Designing a nanobody against the bacterial UPF0311 protein D2V17_06745

This site asks a binder to satisfy two kinds of chemistry at once. Nonpolar side chains on the target's strands lie beside charged groups and proline-containing loops, so covering the greasy surface risks burying a charge without a partner. All structures and binding effects described here are computed, and none has been measured.

The target sequence is: MVFAGKRLLLAALAAGASAAPAVAQDAPEPGLELLYRSVVTLGPAIEVGETGRGMRRIIPITGGTFEGPAIRGEILPMGWDWQLDRADGCTEIIADYFLRTDDGVVINVVNSGALCRPGEDGTPPPVRTSPVFEAPLGKYAWLSKGGYIGTLGFDPAAAEPAVVITVYRAN

The starting nanobody is: EVQLVESGGGLVQAGGSLRLSCAASGSISSVFDTGWYRQAPGKQRVVVASITSGGITDYSNSVKGRFTISRDNAKNTVYLQMNSLKPEDTAVYYCWLFLRNGKQYWGQGTQVTVSS

Computed backbone of the complex, before any changes:
Amino acid sequence: MVFAGKRLLLAALAAGASAAPAVAQDAPEPGLELLYRSVVTLGPAIEVGETGRGMRRIIPITGGTFEGPAIRGEILPMGWDWQLDRADGCTEIIADYFLRTDDGVVINVVNSGALCRPGEDGTPPPVRTSPVFEAPLGKYAWLSKGGYIGTLGFDPAAAEPAVVITVYRAN
Amino acid sequence: EVQLVESGGGLVQAGGSLRLSCAASGSISSVFDTGWYRQAPGKQRVVVASITSGGITDYSNSVKGRFTISRDNAKNTVYLQMNSLKPEDTAVYYCWLFLRNGKQYWGQGTQVTVSS
């Protein structure tokens, strides 16, 4: 005598394969190592005046030198700093110029940053820049593959208008 | 090299007014920001007022509404009009230039004394 079997409905708990929760891993903390110190000589400002973006000014780059453990040479007397005075009290800096190494290799640098007014305590803000290099293939091509930070200073003994730009490589 | 010459300091009674002047001498290729700092006896030097080359001003809270900074670009001179002076304004006032290359210049200071 046949009695029909009752289907047992087991609610399958989806035993979640517990994938370990995806935890984002923090990027390594970078260090900085000296790439070079430079003295960049400047020409007189060329005032463009108020534009749709703000007060525009061009500072010619007239020469200089750079020296570091792996690279050294001169700054070519060509290029300029595109300065823009913004409404927030900062001057935007974009310097586009050329290095020539002591063995004759020409490298483009575009160095950008901002010079901002001090806060209430009167401490001058540190200037930190983001230089980008374009080097030809070969001996100095490693320059185009790195991340860099620059600082801005001056040489108090300089007789002519100049800035001191020190560049560090992130590692 | 830039030299700064302050003038206009002195002794004044509370409620009075003074006008400070700072004339820059020598060749400057650019000036980003300029203004006045002050240092009271036994205190740190602090900002009073500043004005950018584009005319953007800033004032410490203690002087807002009483002091006015202005700039005469033709004369390369910055002014501080100080009204409603209080004994707490007594200090040495320093003119300050901040160039776009990051270089700073300071004046020698001028004494302002506000008697009660």

Numbering runs sequentially along each chain and follows no antibody scheme. Substitutions are always in the binder, and each variant is compared with the working design, the best so far.

With D33→N/T57→S/R100→S, the binder is predicted to grip the target worse. Before the change, D33 in CDR1 forms a salt bridge with target R117, T57 in CDR2 grazes that arginine, and R100 in CDR3 pairs with target D85. The variant has no reliable pose. Losing both salt bridges is a plausible cause, though the substitutions cannot be judged separately.

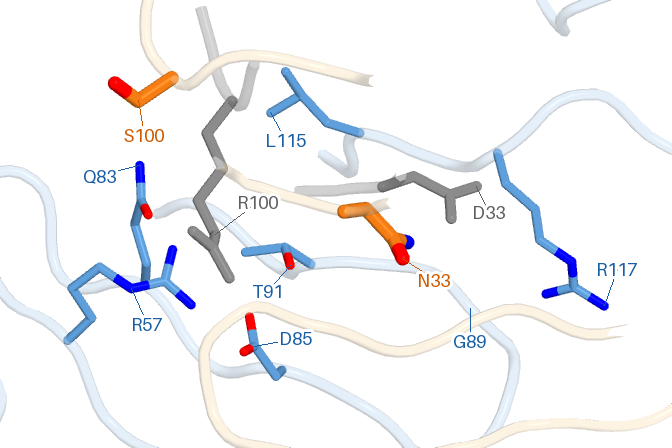
R100→S and D33→N near target R57, D85 and R117, with old side chains gray, new ones orange and target residues blue. Throughout, dashed lines are the polar contacts of just the one model drawn; some don't hold up in repeat predictions, and the text doesn't count them.

For the binder carrying F32→L/I56→D/W96→F, predicted association is disfavored. Originally, F32 in CDR1 rests against target T91, L115, C116 and R117, the backbone of I56 in CDR2 hydrogen-bonds to target R117, and W96 in CDR3 covers target P118. Two side chains shrink and a third gains a charge, and which change leaves the pose uncertain is unknown.

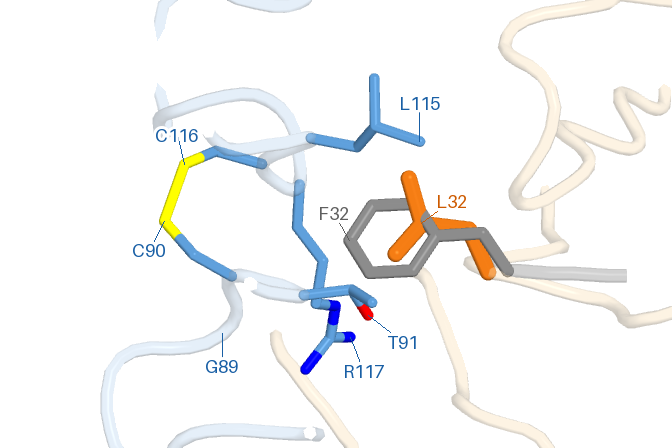
F32→L beside target T91, L115, C116 and R117.

The L99→R variant is predicted to bind worse. This CDR3 leucine only brushes target L115, and the arginine version finds no dependable placement. So slight a contact explains little; perhaps leucine supports the loop's shape.

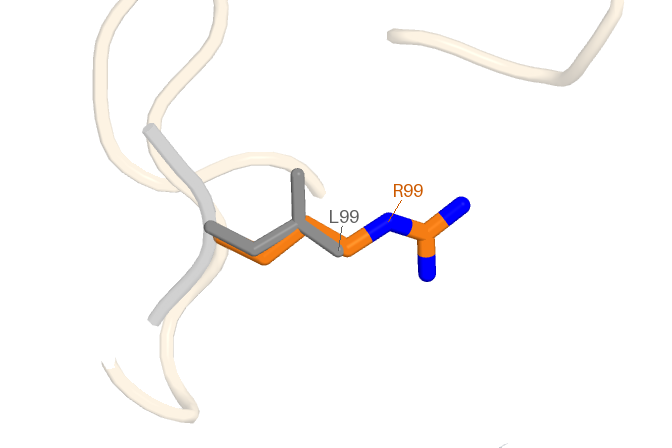
L99→R, with no target residue close enough to draw.

Predicted affinity after Q104→W is reduced. The CDR3 glutamine lies against target P124, while tryptophan yields no convincing complex. Aromatic rings often stack well on proline, but this position may need a slimmer, polar side chain.

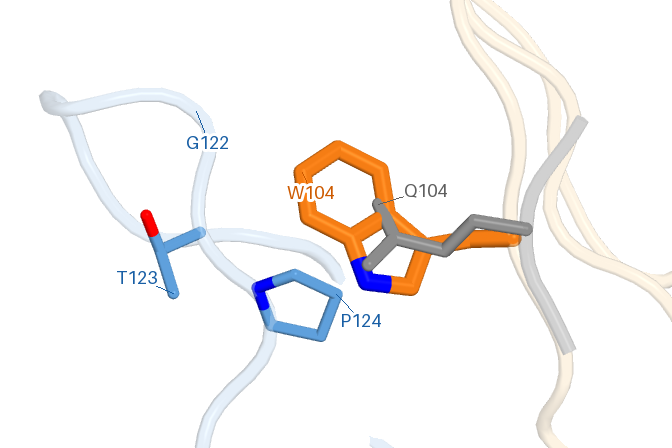
Q104→W near target G122, T123 and P124.

Modelled binding by the F32→W variant trails that of the working design. The phenylalanine's fit between target T91 and R117 gives way to an unresolved pose, suggesting that the larger ring is hard to accommodate.

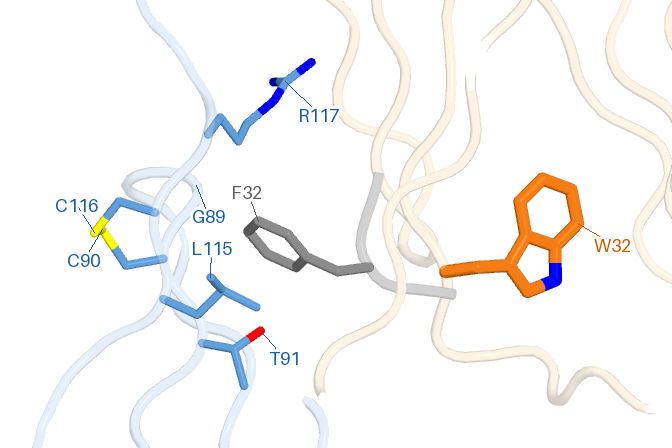
F32→W near target T91, L115 and R117, with the variant laid onto the earlier design's pose.

With D33→N alone, the expected grip is weaker, and the binder has no clear placement. Asparagine keeps roughly the shape of aspartate but cannot form its salt bridge with target R117, which points to the charge as the useful feature.

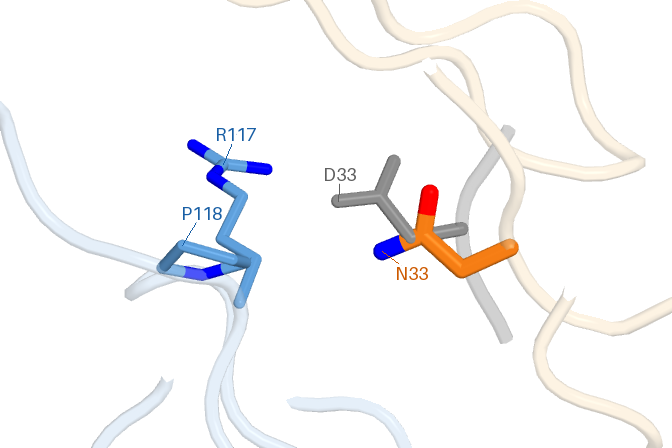
D33→N beside target R117 and P118.

For the binder carrying S50→G, computed association is less favorable. This CDR2 serine hydrogen-bonds to target R117 through both backbone and side chain. Glycine removes the hydroxyl and loosens the backbone, and either could explain the uncertain pose.

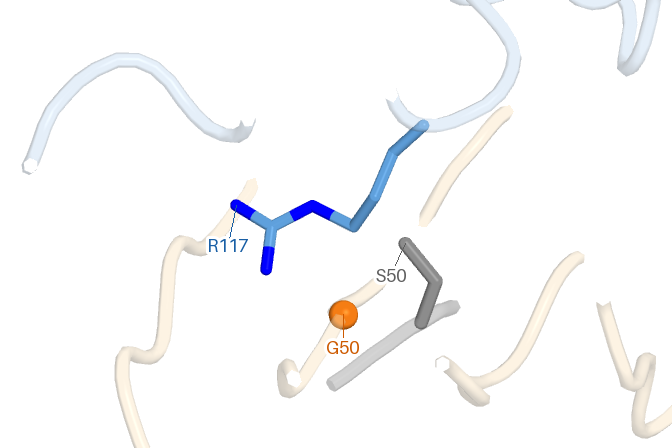
S50→G next to target R117.

The I56→R variant is predicted to bind better, and it becomes the working design. Isoleucine's backbone hydrogen bond to target R117 is replaced by one from arginine to the backbone of target A87, plausibly helped by the long polar side chain. The interface also shifts: binder D58 gains a salt bridge with target R117, W96 meets the same arginine and V31 reaches target E47, while F32 loses much of its packing. The benefit may therefore be partly indirect.

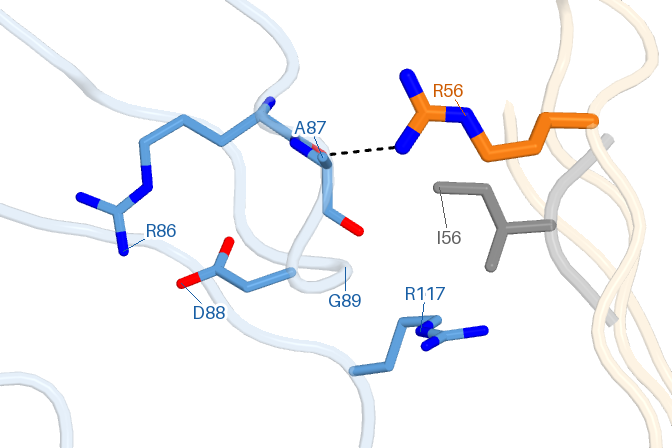
I56→R near target R86, A87, D88 and R117.

Predicted affinity after F98→V falls. The CDR3 phenylalanine leans on target L115, whereas valine holds no lasting contact. Binder F32 and D33 recover interactions, but V31 and framework Y37 lose some. In this setting, the smaller side chain seems to leave a gap that the rearrangement does not make up for.

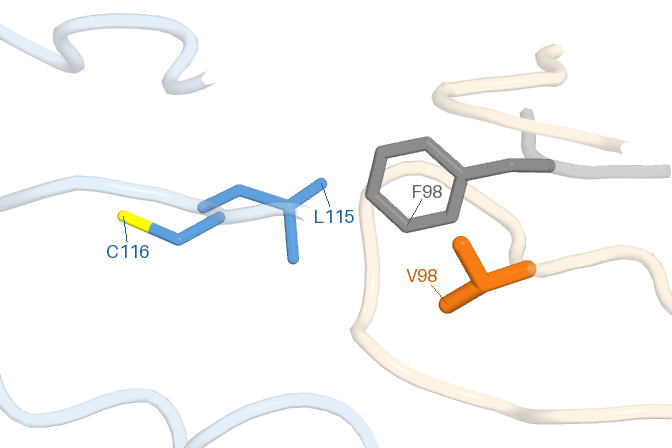
F98→V near target L115 and C116.

Modelled binding by the Q104→V variant falls far behind that of the working design. Glutamine now touches target P118 and P124, and valine gives no trustworthy pose. With both a larger and a smaller replacement faring worse, glutamine's flexible reach and amide appear to matter.

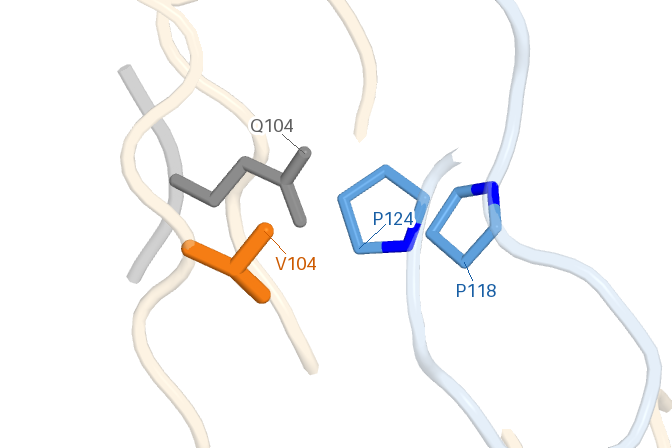
Q104→V beside target P118 and P124.

With W96→I/N101→F/G102→T, the predicted grip is far worse. W96 sits against target R117 and P118, while N101 and G102 in CDR3 skim the nonpolar patch of target L115, L152 and F154. The altered binder cannot be placed with confidence. Lost packing or a distorted loop could be responsible, but no single substitution can be blamed.

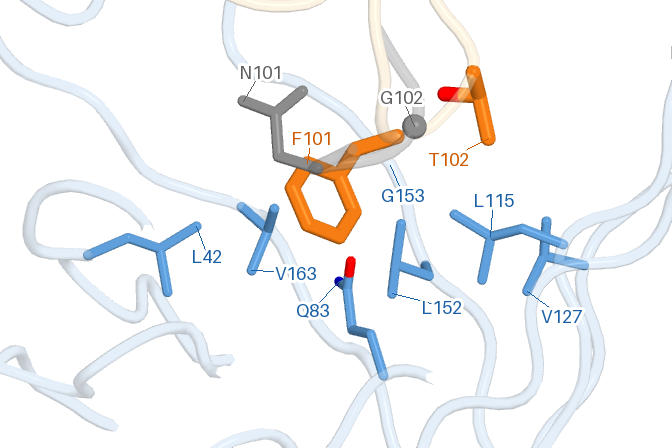
N101→F and G102→T near target L42, L115, L152 and V163.

For the binder carrying S29→W, predicted association is favored, so tryptophan joins R56 in the working design. The CDR1 serine hardly reaches target A45. Tryptophan nestles against target L42, I59 and P161 and hydrogen-bonds to the backbone of target G43, a combination that suits a large ring with one donor and likely explains the gain. Binder F32 and D33 re-engage target R117, although R56 loses its bond to target A87.

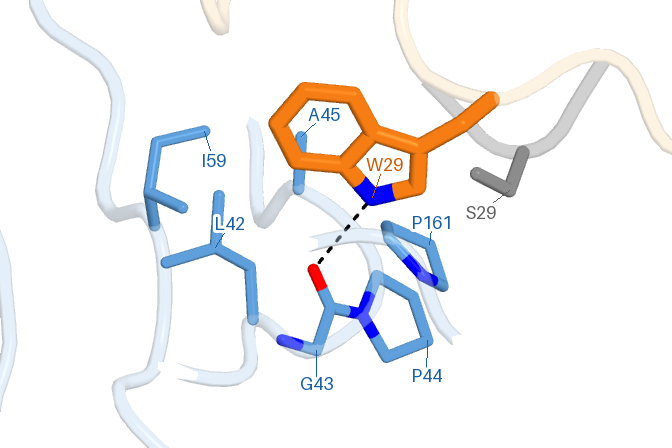
S29→W among target L42, G43, I59 and P161.

The F32→V/N101→Y/Q104→M variant is expected to bind far worse. In the working design, F32 contacts target L115 and R117, and N101 and Q104 hydrogen-bond to the backbones of target A162 and G122, respectively. No credible pose emerges after the change. Removing a ring and two amides could account for this, in unknown proportions.

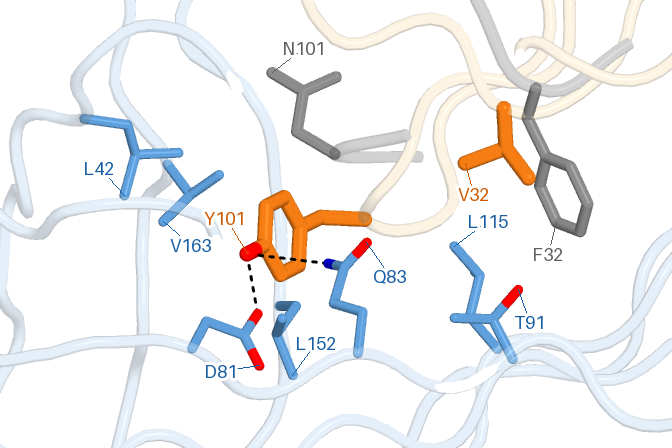
N101→Y and F32→V near target L42, T91, L115 and V163.

Predicted affinity after D58→I/W96→M/F98→V improves, and all three enter the working design. In CDR2, position 58 trades its salt bridge with target R117 for nonpolar packing against it. M96 and V98 both stay on target P118, though V98 gives up target L115 and P124. Elsewhere, binder E1 gains a backbone hydrogen bond to target E160, and a close approach of like charges between binder R56 and target R117 disappears. Since F98→V fares worse alone in an earlier design, its effect may depend on its surroundings, and the credit belongs to the set.

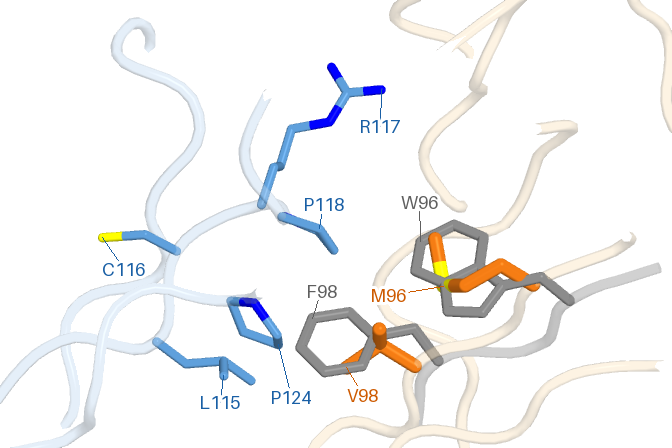
F98→V and W96→M near target L115, R117, P118 and P124.

Modelled binding by the G102→Y variant lags behind that of the working design. Glycine scarcely meets target L115 and F154, whereas tyrosine contacts target L115, P124, V127 and L152 and hydrogen-bonds to the backbones of target C116 and P125. These added contacts do not explain the result. Binder E1 loses its bond to target E160 and F32 leaves target T91, so the ring may displace other interactions or strain the loop.

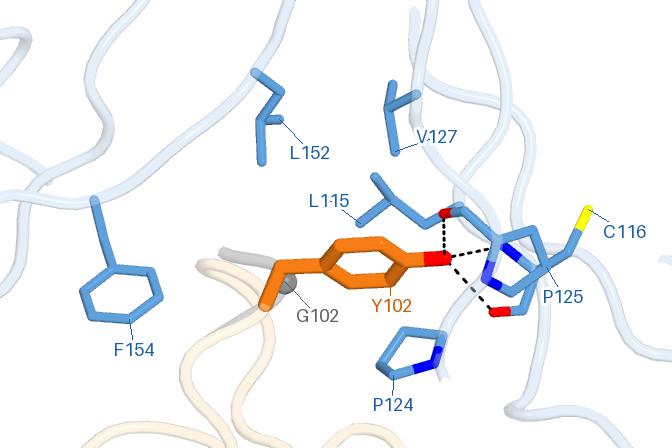
G102→Y among target L115, P124, V127 and L152.

The best design overall carries S29→W/I56→R/D58→I/W96→M/F98→V. It is predicted to bind far better than the starting nanobody, with a confidently modelled interface.

Its sequence is: EVQLVESGGGLVQAGGSLRLSCAASGSIWSVFDTGWYRQAPGKQRVVVASITSGGRTIYSNSVKGRFTISRDNAKNTVYLQMNSLKPEDTAVYYCMLVLRNGKQYWGQGTQVTVSS

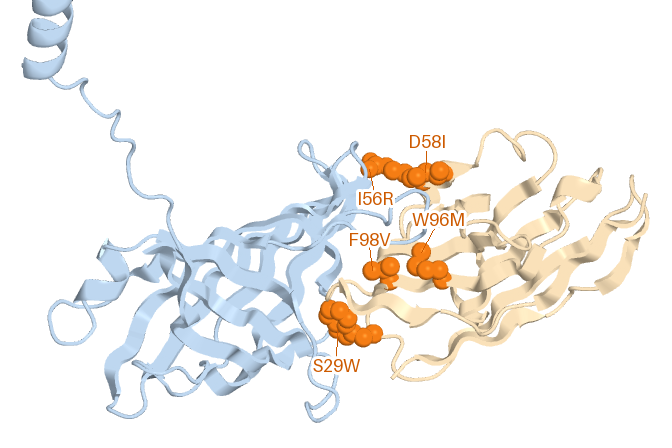
The final complex, with the target pale blue, the binder pale orange and side chains that differ from the start as orange spheres.

The predictions favor a binder that surrounds target R117, with a negative charge at position 33, a hydroxyl at 50 and packing from F32, T52 and I58. They favor tryptophan at 29 for the patch around target L42, I59 and P161, and arginine at 56 for the backbone near target R86 and A87. Binder M96 and V98 cover target P118, though they are supported only together with I58. Binder R100 pairs with target D85, and the amides of N101 and Q104 meet the target's backbone, although of these three only Q104 is varied alone.

The predictions argue against neutralizing D33, removing the S50 hydroxyl, resizing F32, placing arginine at 99, replacing Q104 with a hydrophobic residue or putting a bulky ring at 102. Extra contacts seem to help only when the rest of the interface can accommodate them.